Mutating a minibinder against a Microbacterium OsmC family protein

An exposed strand edge beside a helix poses a mixed chemical problem. The edge offers backbone hydrogen bonds that demand precise geometry, the helix offers nonpolar surface, and charged side chains border both. The target here, an OsmC family protein from an unclassified Microbacterium, presents such a site to a 75-residue minibinder. All structures and binding effects below are computed, and none has been measured.

Target sequence: MATEIQAGKHRFLVDEPSGLAGDDAAASPVEYALGALVSCQVVVFRLYAQALGLTIDEIEITAEGDLDVRKLFGIDESGRAGFHDVRLKVDISGPNSAAEYENLRQVVDAHCPVLDLFSNAVPTASALV

Starting binder: QRFIVMAKQDLAGDRESFFAYFSTEELRWLYERMREFLERNRGNPGNSAARIELVERMLEKIEEELRRREEEEDQ

Here is the predicted structure of the unmutated complex.
Amino acid sequence: MATEIQAGKHRFLVDEPSGLAGDDAAASPVEYALGALVSCQVVVFRLYAQALGLTIDEIEITAEGDLDVRKLFGIDESGRAGFHDVRLKVDISGPNSAAEYENLRQVVDAHCPVLDLFSNAVPTASALV
Amino acid sequence: QRFIVMAKQDLAGDRESFFAYFSTEELRWLYERMREFLERNRGNPGNSAARIELVERMLEKIEEELRRREEEEDQ
């Protein structure tokens, strides 16, 4: 069954594949997490390209993540439930050199807030109310 | 299991400043924050030199956008 999310005035659906008791009617929670990552990356690339005087004609960012579903079900208690590996592939076309785009990528990595969420633990609390 | 997600954006011919997406009030707020940062940190040695230069260039882009808006108001 799909879950409806309200984020401010915006609403969107999240689902699961049938193998996780969903209807495959929308992207899964972990796919939305990767979606937040790639979309934030595009924004930060655009900002710092302008700051560095670089031109981007087209940008494509792919995020891949590996997750062990056995840990989700508690079958293997030694690891983590979330992604144990996430990889970004950045494909930029434009008139600048490969070295300039590599420098841009490094600057973006240092400033991207969603990449920071994947790279660093965030103090988190939960409670029943 | 492996999950793959992709974002793609065509920016060819895009001459619009990143800061064009901000309200004039937001731009003025950012301008003041960046100006304050530069005042605190100009002349500091080491790694801040590269960061200072990036902030200075962002500030220039904000000023350009504010000027563009003023010129449009005069027409």
């Amino acid at each position: 069954m799909a879950t409806e999310i309200q984020a401010g005035k915006h609403r969107f659906l999240v689902d699961e594949p049938s193998g996780l008791a969903g209807d495959d009617a929308a992207a899964s929670p972990v796919e939305y997490a990767l979606g937040a990552l790639v979309s934030c990356q595009v924004v930060v690339f655009r900002l710092y390209a302008q700051a560095l005087g670089l031109t981007i004609d087209e940008i494509e960012i792919t995020a891949e993540g590996d997750l062990d579903v056995r840990k989700l079900f508690g079958i293997d208690e030694s690891g983590r439930a979330g992604f144990h590996d996430v990889r970004l592939k950045v494909d930029i076309s434009g008139p600048n050199s490969a070295a300039e785009y590599e420098n841009l990528r490094q600057v973006v990595d240092a400033h991207c807030p969603v990449l920071d969420l994947f790279s660093n633990a965030v103090p988190t609390a939960s409670a029943l109310v | 299991q492996r999950f793959i997600v992709m974002a793609k954006q065509d920016l060819a011919g895009d001459r619009e400043s990143f800061f064009a997406y901000f309200s004039t009030e937001e731009l003025r707020w950012l301008y003041e924050r960046m100006r304050e940062f530069l005042e605190r940190n100009r002349g500091n040695p080491g790694n801040s030199a590269a960061r200072i230069e990036l902030v200075e260039r962002m500030l220039e882009k904000i000023e350009e956008e504010l000027r563009r808006r003023e010129e449009e108001e005069d027409q």

In the starting model, the binder's first strand pairs with the target backbone from I59 to L67. The loop that follows passes target D57, R46 and Q50, and the binder's second helix lies against target L47, Y48, A51 and L52. Mutations are always in the binder, and each mutant is compared with the parent, meaning the best design so far.

1. Y21R is predicted to bind more tightly and becomes the parent. The loop tyrosine hydrogen-bonds to target R46 and rests against it, whereas the arginine makes no lasting contact with the target. Binder M58 also loses touch with target A51. These losses do not explain the gain, though they suggest that the tyrosine's contacts are dispensable.

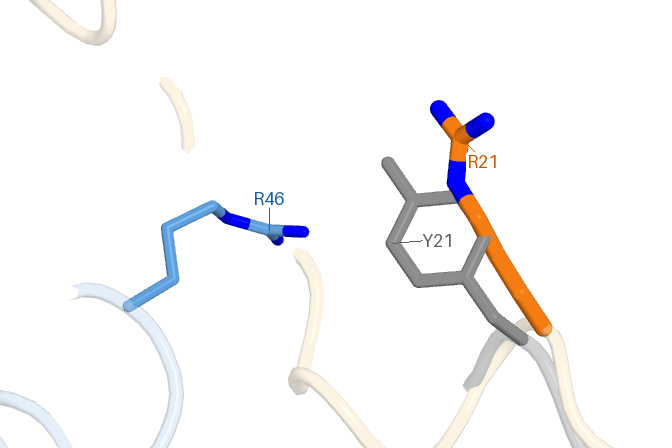
Y21R beside target R46, with the old side chain in gray, the new one in orange and target residues in blue, as in all the close-ups. Throughout, dashed lines are the polar contacts of just the one model drawn; the description keeps to bonds found in a majority of the models.

2. F3L+K8H weakens the modelled interaction, so the parent stays. At binder position 3, leucine keeps the contacts with target V30, E31 and F83 and the backbone bond to G65. Further along the strand, histidine replaces the lysine's salt bridge to target E58 with a hydrogen bond and no longer reaches E60. Either the smaller hydrophobe or the lost charge could be responsible.

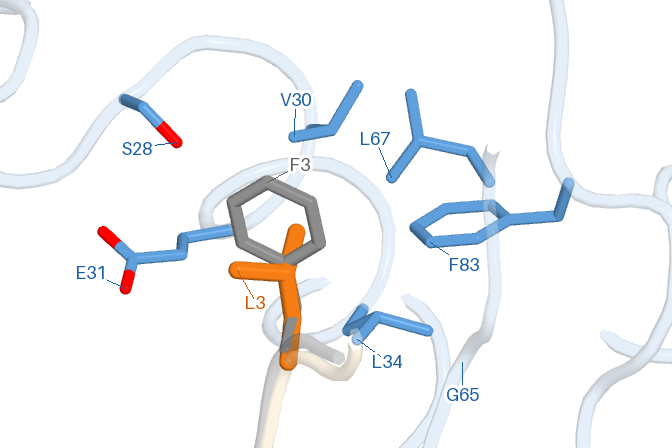
F3L among target V30, E31, L34, G65, L67 and F83.

3. A7M+K8F is strongly disfavored by the calculation and is dropped. The mutant cannot be placed reliably on the target. In the parent, binder A7 faces target V38 and pairs with the I61 backbone, while K8 meets E58 and E60. Methionine may crowd the first site, and phenylalanine offers no charge to the second, but the two effects cannot be separated.

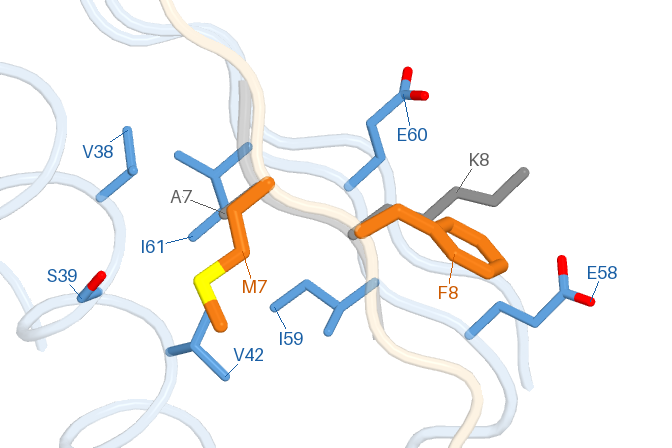
A7M+K8F near target V38, V42, E58, E60 and I61.

4. F19I+R57W is predicted to destabilize the complex severely and is discarded. Again no dependable binding mode emerges. The mutations remove the loop aromatic that touches target L47 and the helix arginine that hydrogen-bonds to the backbone of target A51 and L52. Disturbing neighbouring contacts at once may be too much, although either change alone could account for the result.

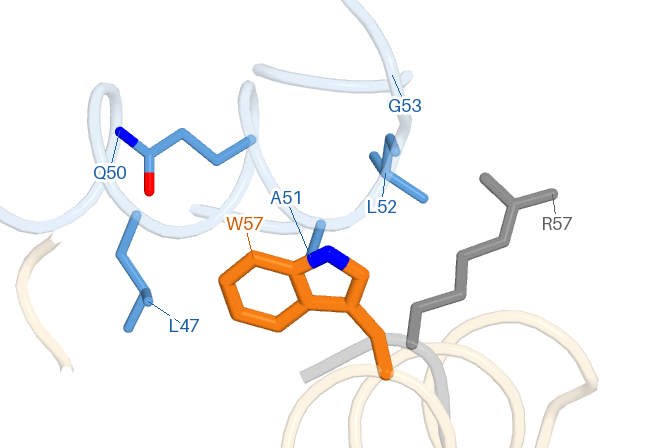
R57W near target L47, Q50, A51, L52 and G53.

5. With L11Q, the modelled interaction gets weaker, and the leucine is kept. Glutamine preserves the backbone pairing with target D57 and touches that residue, but gives up the leucine's contacts with R46 and I56. Binder A12 loses its backbone bond to target D57, and K8 its close packing with E58. New hydrogen bonds from binder Q9 and D10 to target R46 do not compensate. This single mutation suggests that position 11 needs a nonpolar side chain.

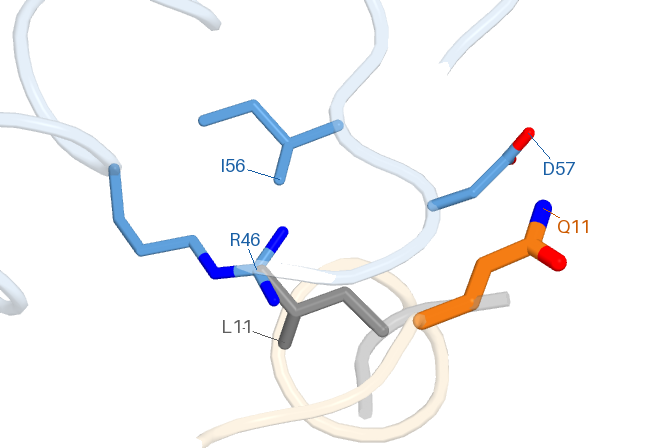
L11Q beside target R46, I56 and D57.

6. E16S+R57K leaves predicted binding about the same, and the parent is unchanged. Binder position 16 bonds to target Q50 through its backbone, which serine does as well as glutamate. Lysine at 57 still touches target A51 but loses the arginine's hydrogen bonds to the backbone of A51 and L52. Those bonds appear inessential, at least when a long cationic side chain remains.

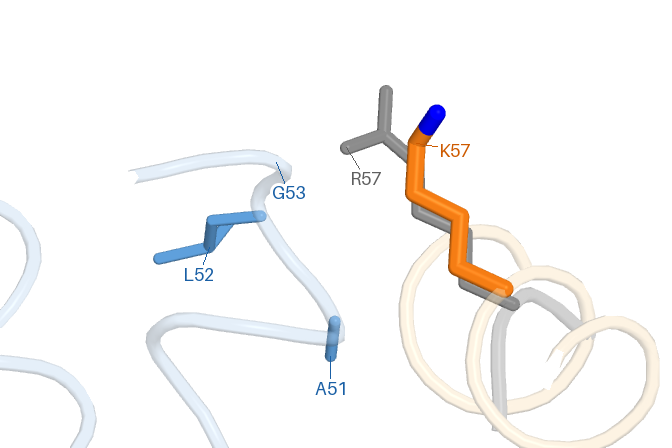
R57K beside target A51, L52 and G53.

7. The calculation is essentially indifferent to Q1H+R2K, which is not carried forward. Histidine keeps the terminal backbone bond to target L67. Lysine loses the arginine's salt bridge to target D66 and still sits near the like charge of R87. In the loop, binder E16 gains a backbone bond to target R46, while L11 loses contact with it. The salt bridge at this end of the strand seems to contribute little.

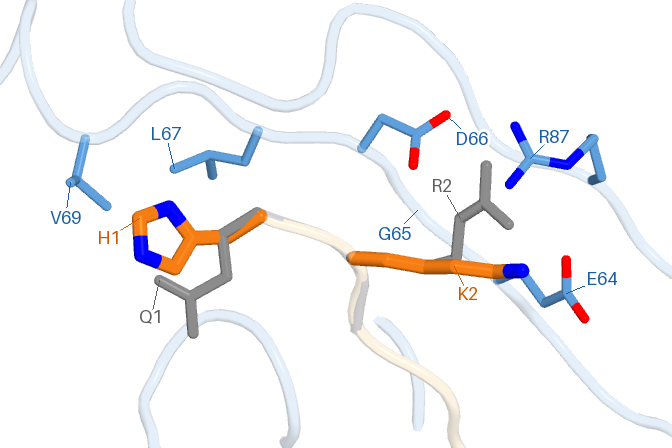
Q1H+R2K near target E64, D66, L67 and R87.

8. A7Y+Q9K is predicted to bind more weakly and is set aside. Tyrosine reaches target V42 as well as V38, while lysine gives up the glutamine's contact with V42, and both keep their backbone pairing. Binder R15 gains a salt bridge to target D57, and E16 a backbone bond to R46. Added contacts evidently do not ensure a better fit. The ring may be too bulky here, or the lysine may suit the neighbourhood of target R46 poorly.

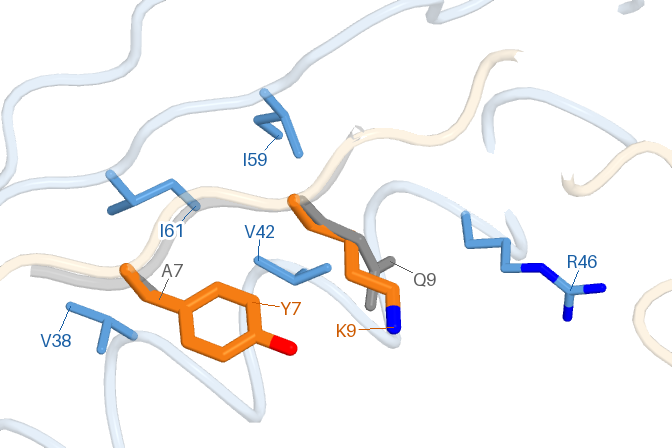
A7Y+Q9K near target V38, V42, R46, I59 and I61.

9. A7P+K8E makes the modelled interaction far weaker and is rejected. No trustworthy arrangement of the complex is found. Proline lacks the amide hydrogen needed for normal strand pairing, here with target I61, and glutamate would bring a negative charge toward target E58 and E60. Each is a plausible cause.

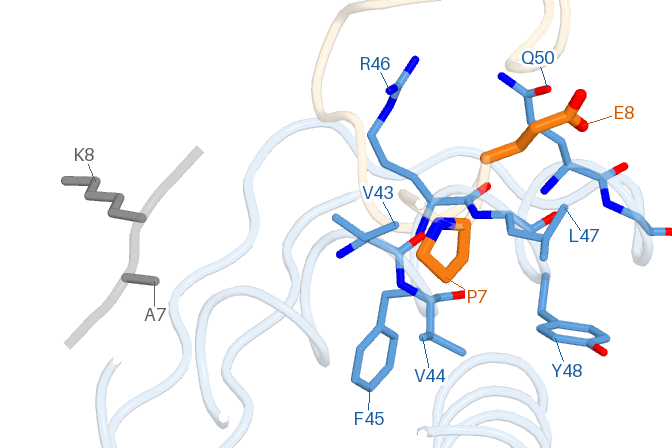
A7P+K8E, with the mutant laid onto the earlier design's pose and target V43, R46, L47, Y48, Q50 and A51 among the residues drawn.

10. For V5P+L11E, predicted binding is much weaker, so the parent stands. The position of the binder becomes uncertain here too. Binder V5 normally touches target E31 and L34 and pairs with the A63 backbone, an arrangement that proline would probably disrupt. Glutamate at 11 also puts a charge where leucine meets target I56, close to the acidic D57.

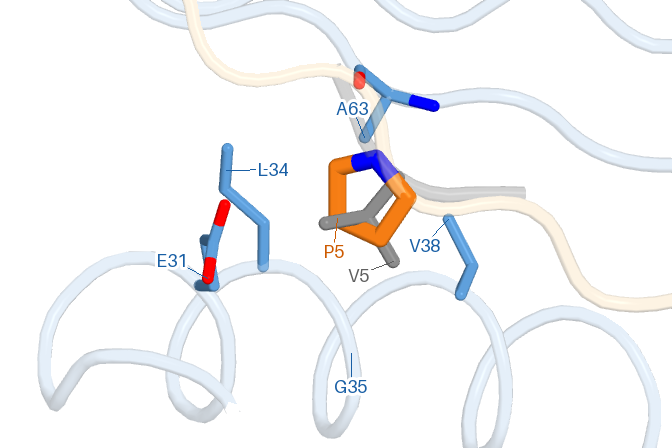
V5P near target E31, L34, G35, V38 and A63.

11. M6R+D14Y is predicted to stabilize the complex, and this mutant is the new parent. Arginine lies against target E60 as the methionine does, but brings a complementary charge to an acidic stretch of strand. In the loop, tyrosine exchanges the aspartate's salt bridge to target R46 for a hydrogen bond. Better electrostatics near E60 is a reasonable inference, but neither mutation is tested alone.

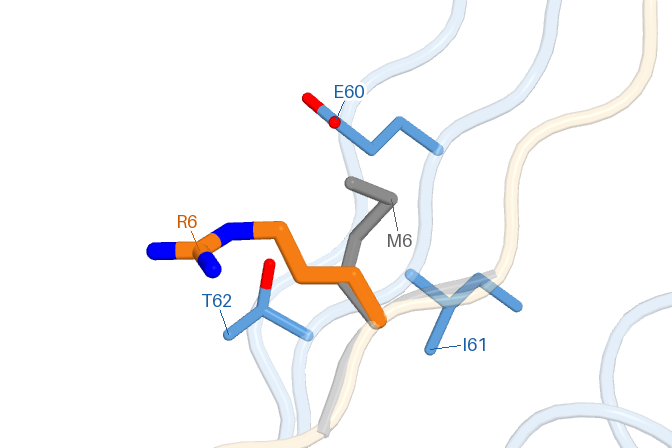
M6R beside target E60, I61 and T62.

12. F3I+L11Q+L54I is heavily disfavored by the calculation and goes no further. Isoleucine at binder position 3 gains target L34 and loses L67, while isoleucine at 54 keeps Y48 and L52. Glutamine at 11 again abandons target R46 and I56, and binder A12 again loses its bond to D57. On the helix, binder M58 regains target A51 and R57 loses its packing with L52. L11Q probably contributes, given mutant 5, and the larger drop hints at a further cost from the isoleucines.

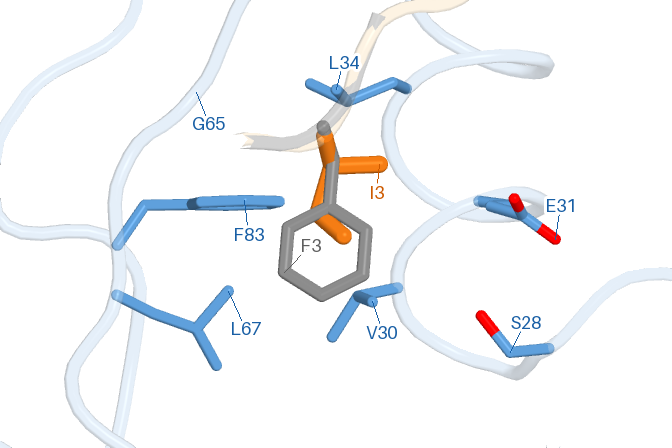
F3I among target V30, E31, L34, G65, L67 and F83.

13. F3Y produces no appreciable change in the modelled interaction, and phenylalanine stays. Tyrosine retains target V30, E31 and F83 and the backbone bond to G65, but not the contact with L67. Binder R57 also loses its hydrogen bond to the target L52 backbone. The site appears to accept either aromatic ring, with no net benefit from the hydroxyl.

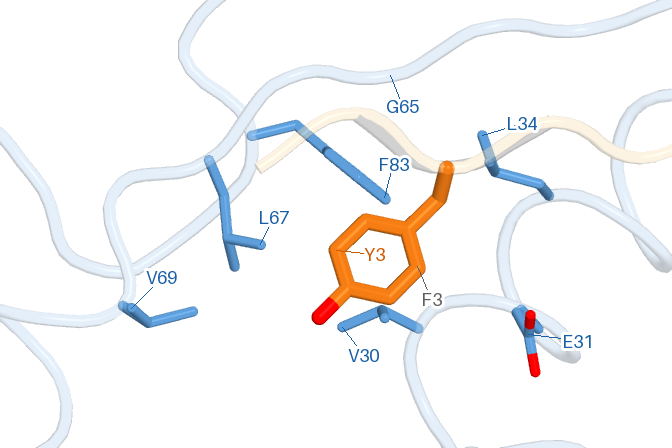
F3Y among target V30, E31, L34, G65, L67 and F83.

14. I4P is predicted to bind far more weakly and is not kept. The isoleucine lies against target E64, whereas proline only grazes A63 and E64. That seems a small loss for so large an effect. More likely, proline distorts the strand between binder F3 and V5, both of which pair with the target backbone.

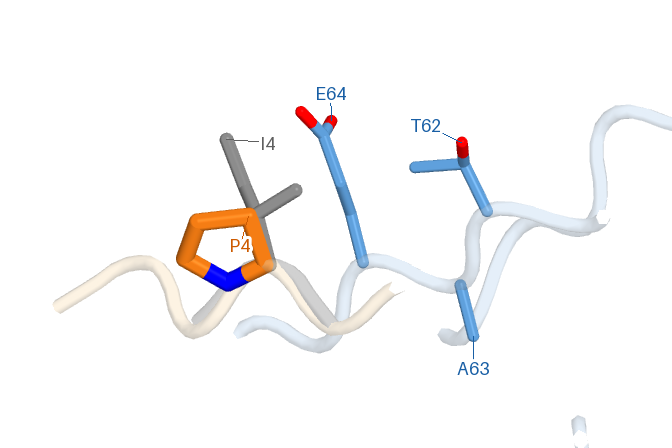
I4P beside target T62, A63 and E64.

15. With A7V+L11F, the modelled interaction gets stronger, and the mutant takes over as parent. Valine, a good strand former, adds side-chain contacts with target V42 and I61 to the one with V38. Phenylalanine keeps target R46 and I56 and extends to V42 and I59. Binder Y14 now rests against target R46 and bonds to it through its backbone, and R15 bonds to the I56 backbone. The K8 salt bridge to target E58 and the A12 bond to D57 are lost. Fuller packing between the target's helix and strand probably outweighs these losses, though the credit cannot be divided between the mutations.

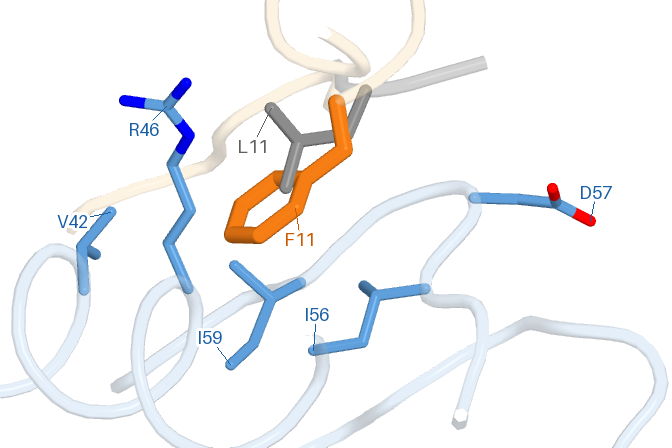
L11F among target V42, R46, I56, D57 and I59.

16. K8S+R57L is predicted to destabilize the complex greatly, leaving the parent in place. Serine hydrogen-bonds to target E60 but leaves E58. Leucine touches target A51 without the arginine's bond to its backbone. Binder D10 now lies near target E58, and binder R21 near target R46, both like-charge pairings. Since mutant 6 tolerates losing the hydrogen bonds at position 57, the removal of positive charges is a likelier explanation.

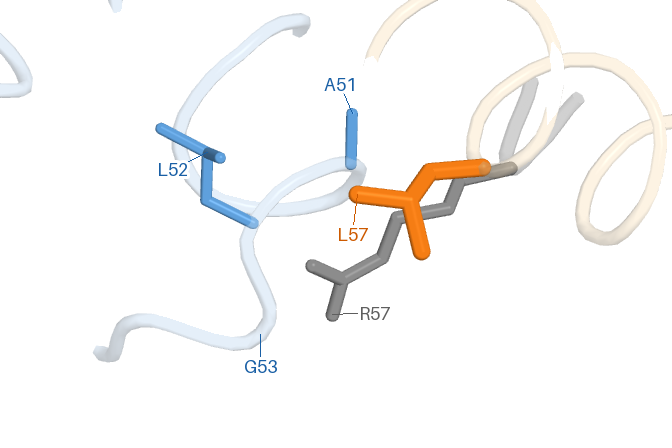
R57L beside target A51, L52 and G53.

17. F11Y+R57Y is also sharply disfavored by the calculation and is abandoned. Tyrosine at 11 keeps the phenylalanine's contacts and adds a hydrogen bond to the target V42 backbone. Tyrosine at 57 moves the backbone-directed bond from target A51 to Q50 and touches both. The contacts alone do not explain the drop. Burying a hydroxyl at 11 may be costly, and so may losing the charge at 57.

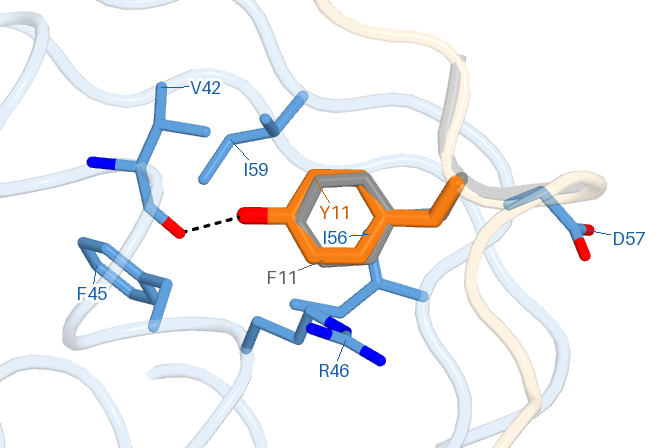
F11Y among target V42, F45, R46, I56, D57 and I59.

18. A50Q+M58I+D74N is favored by the calculation and becomes the parent. All three mutations lie in the binder's second helix. The new glutamine just brushes target N103, isoleucine keeps target Y48 but lets go of L47, and position 74 stays clear of the target before and after. The contacts offer no clear reason for the gain, which might reflect the seating of the helix or the removal of a negative charge.

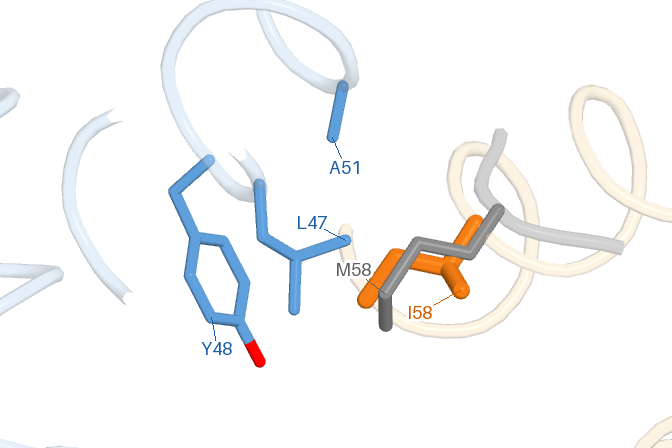
M58I beside target L47, Y48 and A51.

Mutant 18 is the best design overall. It carries M6R+A7V+L11F+D14Y+Y21R+A50Q+M58I+D74N, has a confidently modelled interface, and is predicted to bind far more tightly than the starting design.

Final binder: QRFIVRVKQDFAGYRESFFARFSTEELRWLYERMREFLERNRGNPGNSAQRIELVERILEKIEEELRRREEEENQ

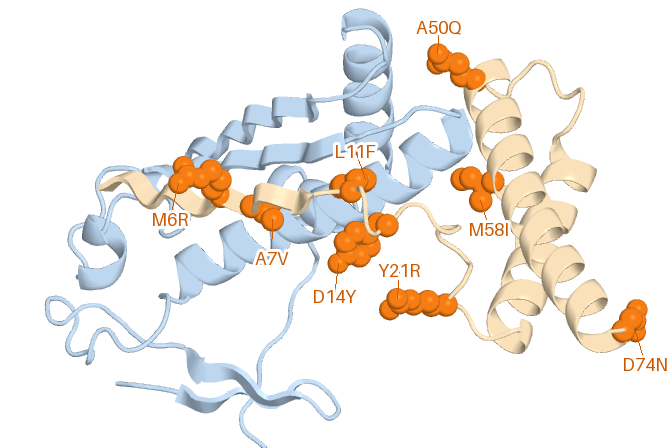
The whole final complex, with the target in pale blue, the binder in pale orange and side chains that differ from the start as orange spheres.

The predictions favor, first, an unbroken binder strand paired with the target edge from I59 to L67. Its helix-facing side suits an aromatic at position 3 against target V30, E31 and F83, and compact valines at 5 and 7 against L34, V38 and V42. Its other side suits cations at 6 and 8, opposite target E58 and E60, and in the final model binder R6 forms a salt bridge with E60.

Beyond the strand, the calculation favors a nonpolar residue at binder position 11, with phenylalanine in the best design lying among target V42, R46, I56 and I59. The loop holds target R46 and Q50 largely through its backbone, while binder F18 and F19, never varied alone, cover L47. On the helix, the favored design has hydrophobes at 54 and 58 against target Y48, and either arginine or lysine appears to serve at 57 beside A51.

The predictions argue against proline in the paired strand and against polar residues at 11. Long or bulky side chains at 7, aliphatic ones at 3, and loss of the positive charge at 8 or 57 also appear only in disfavored mutants, although always alongside other mutations. An extra hydrogen bond or salt bridge is not, by itself, a dependable sign of tighter predicted binding.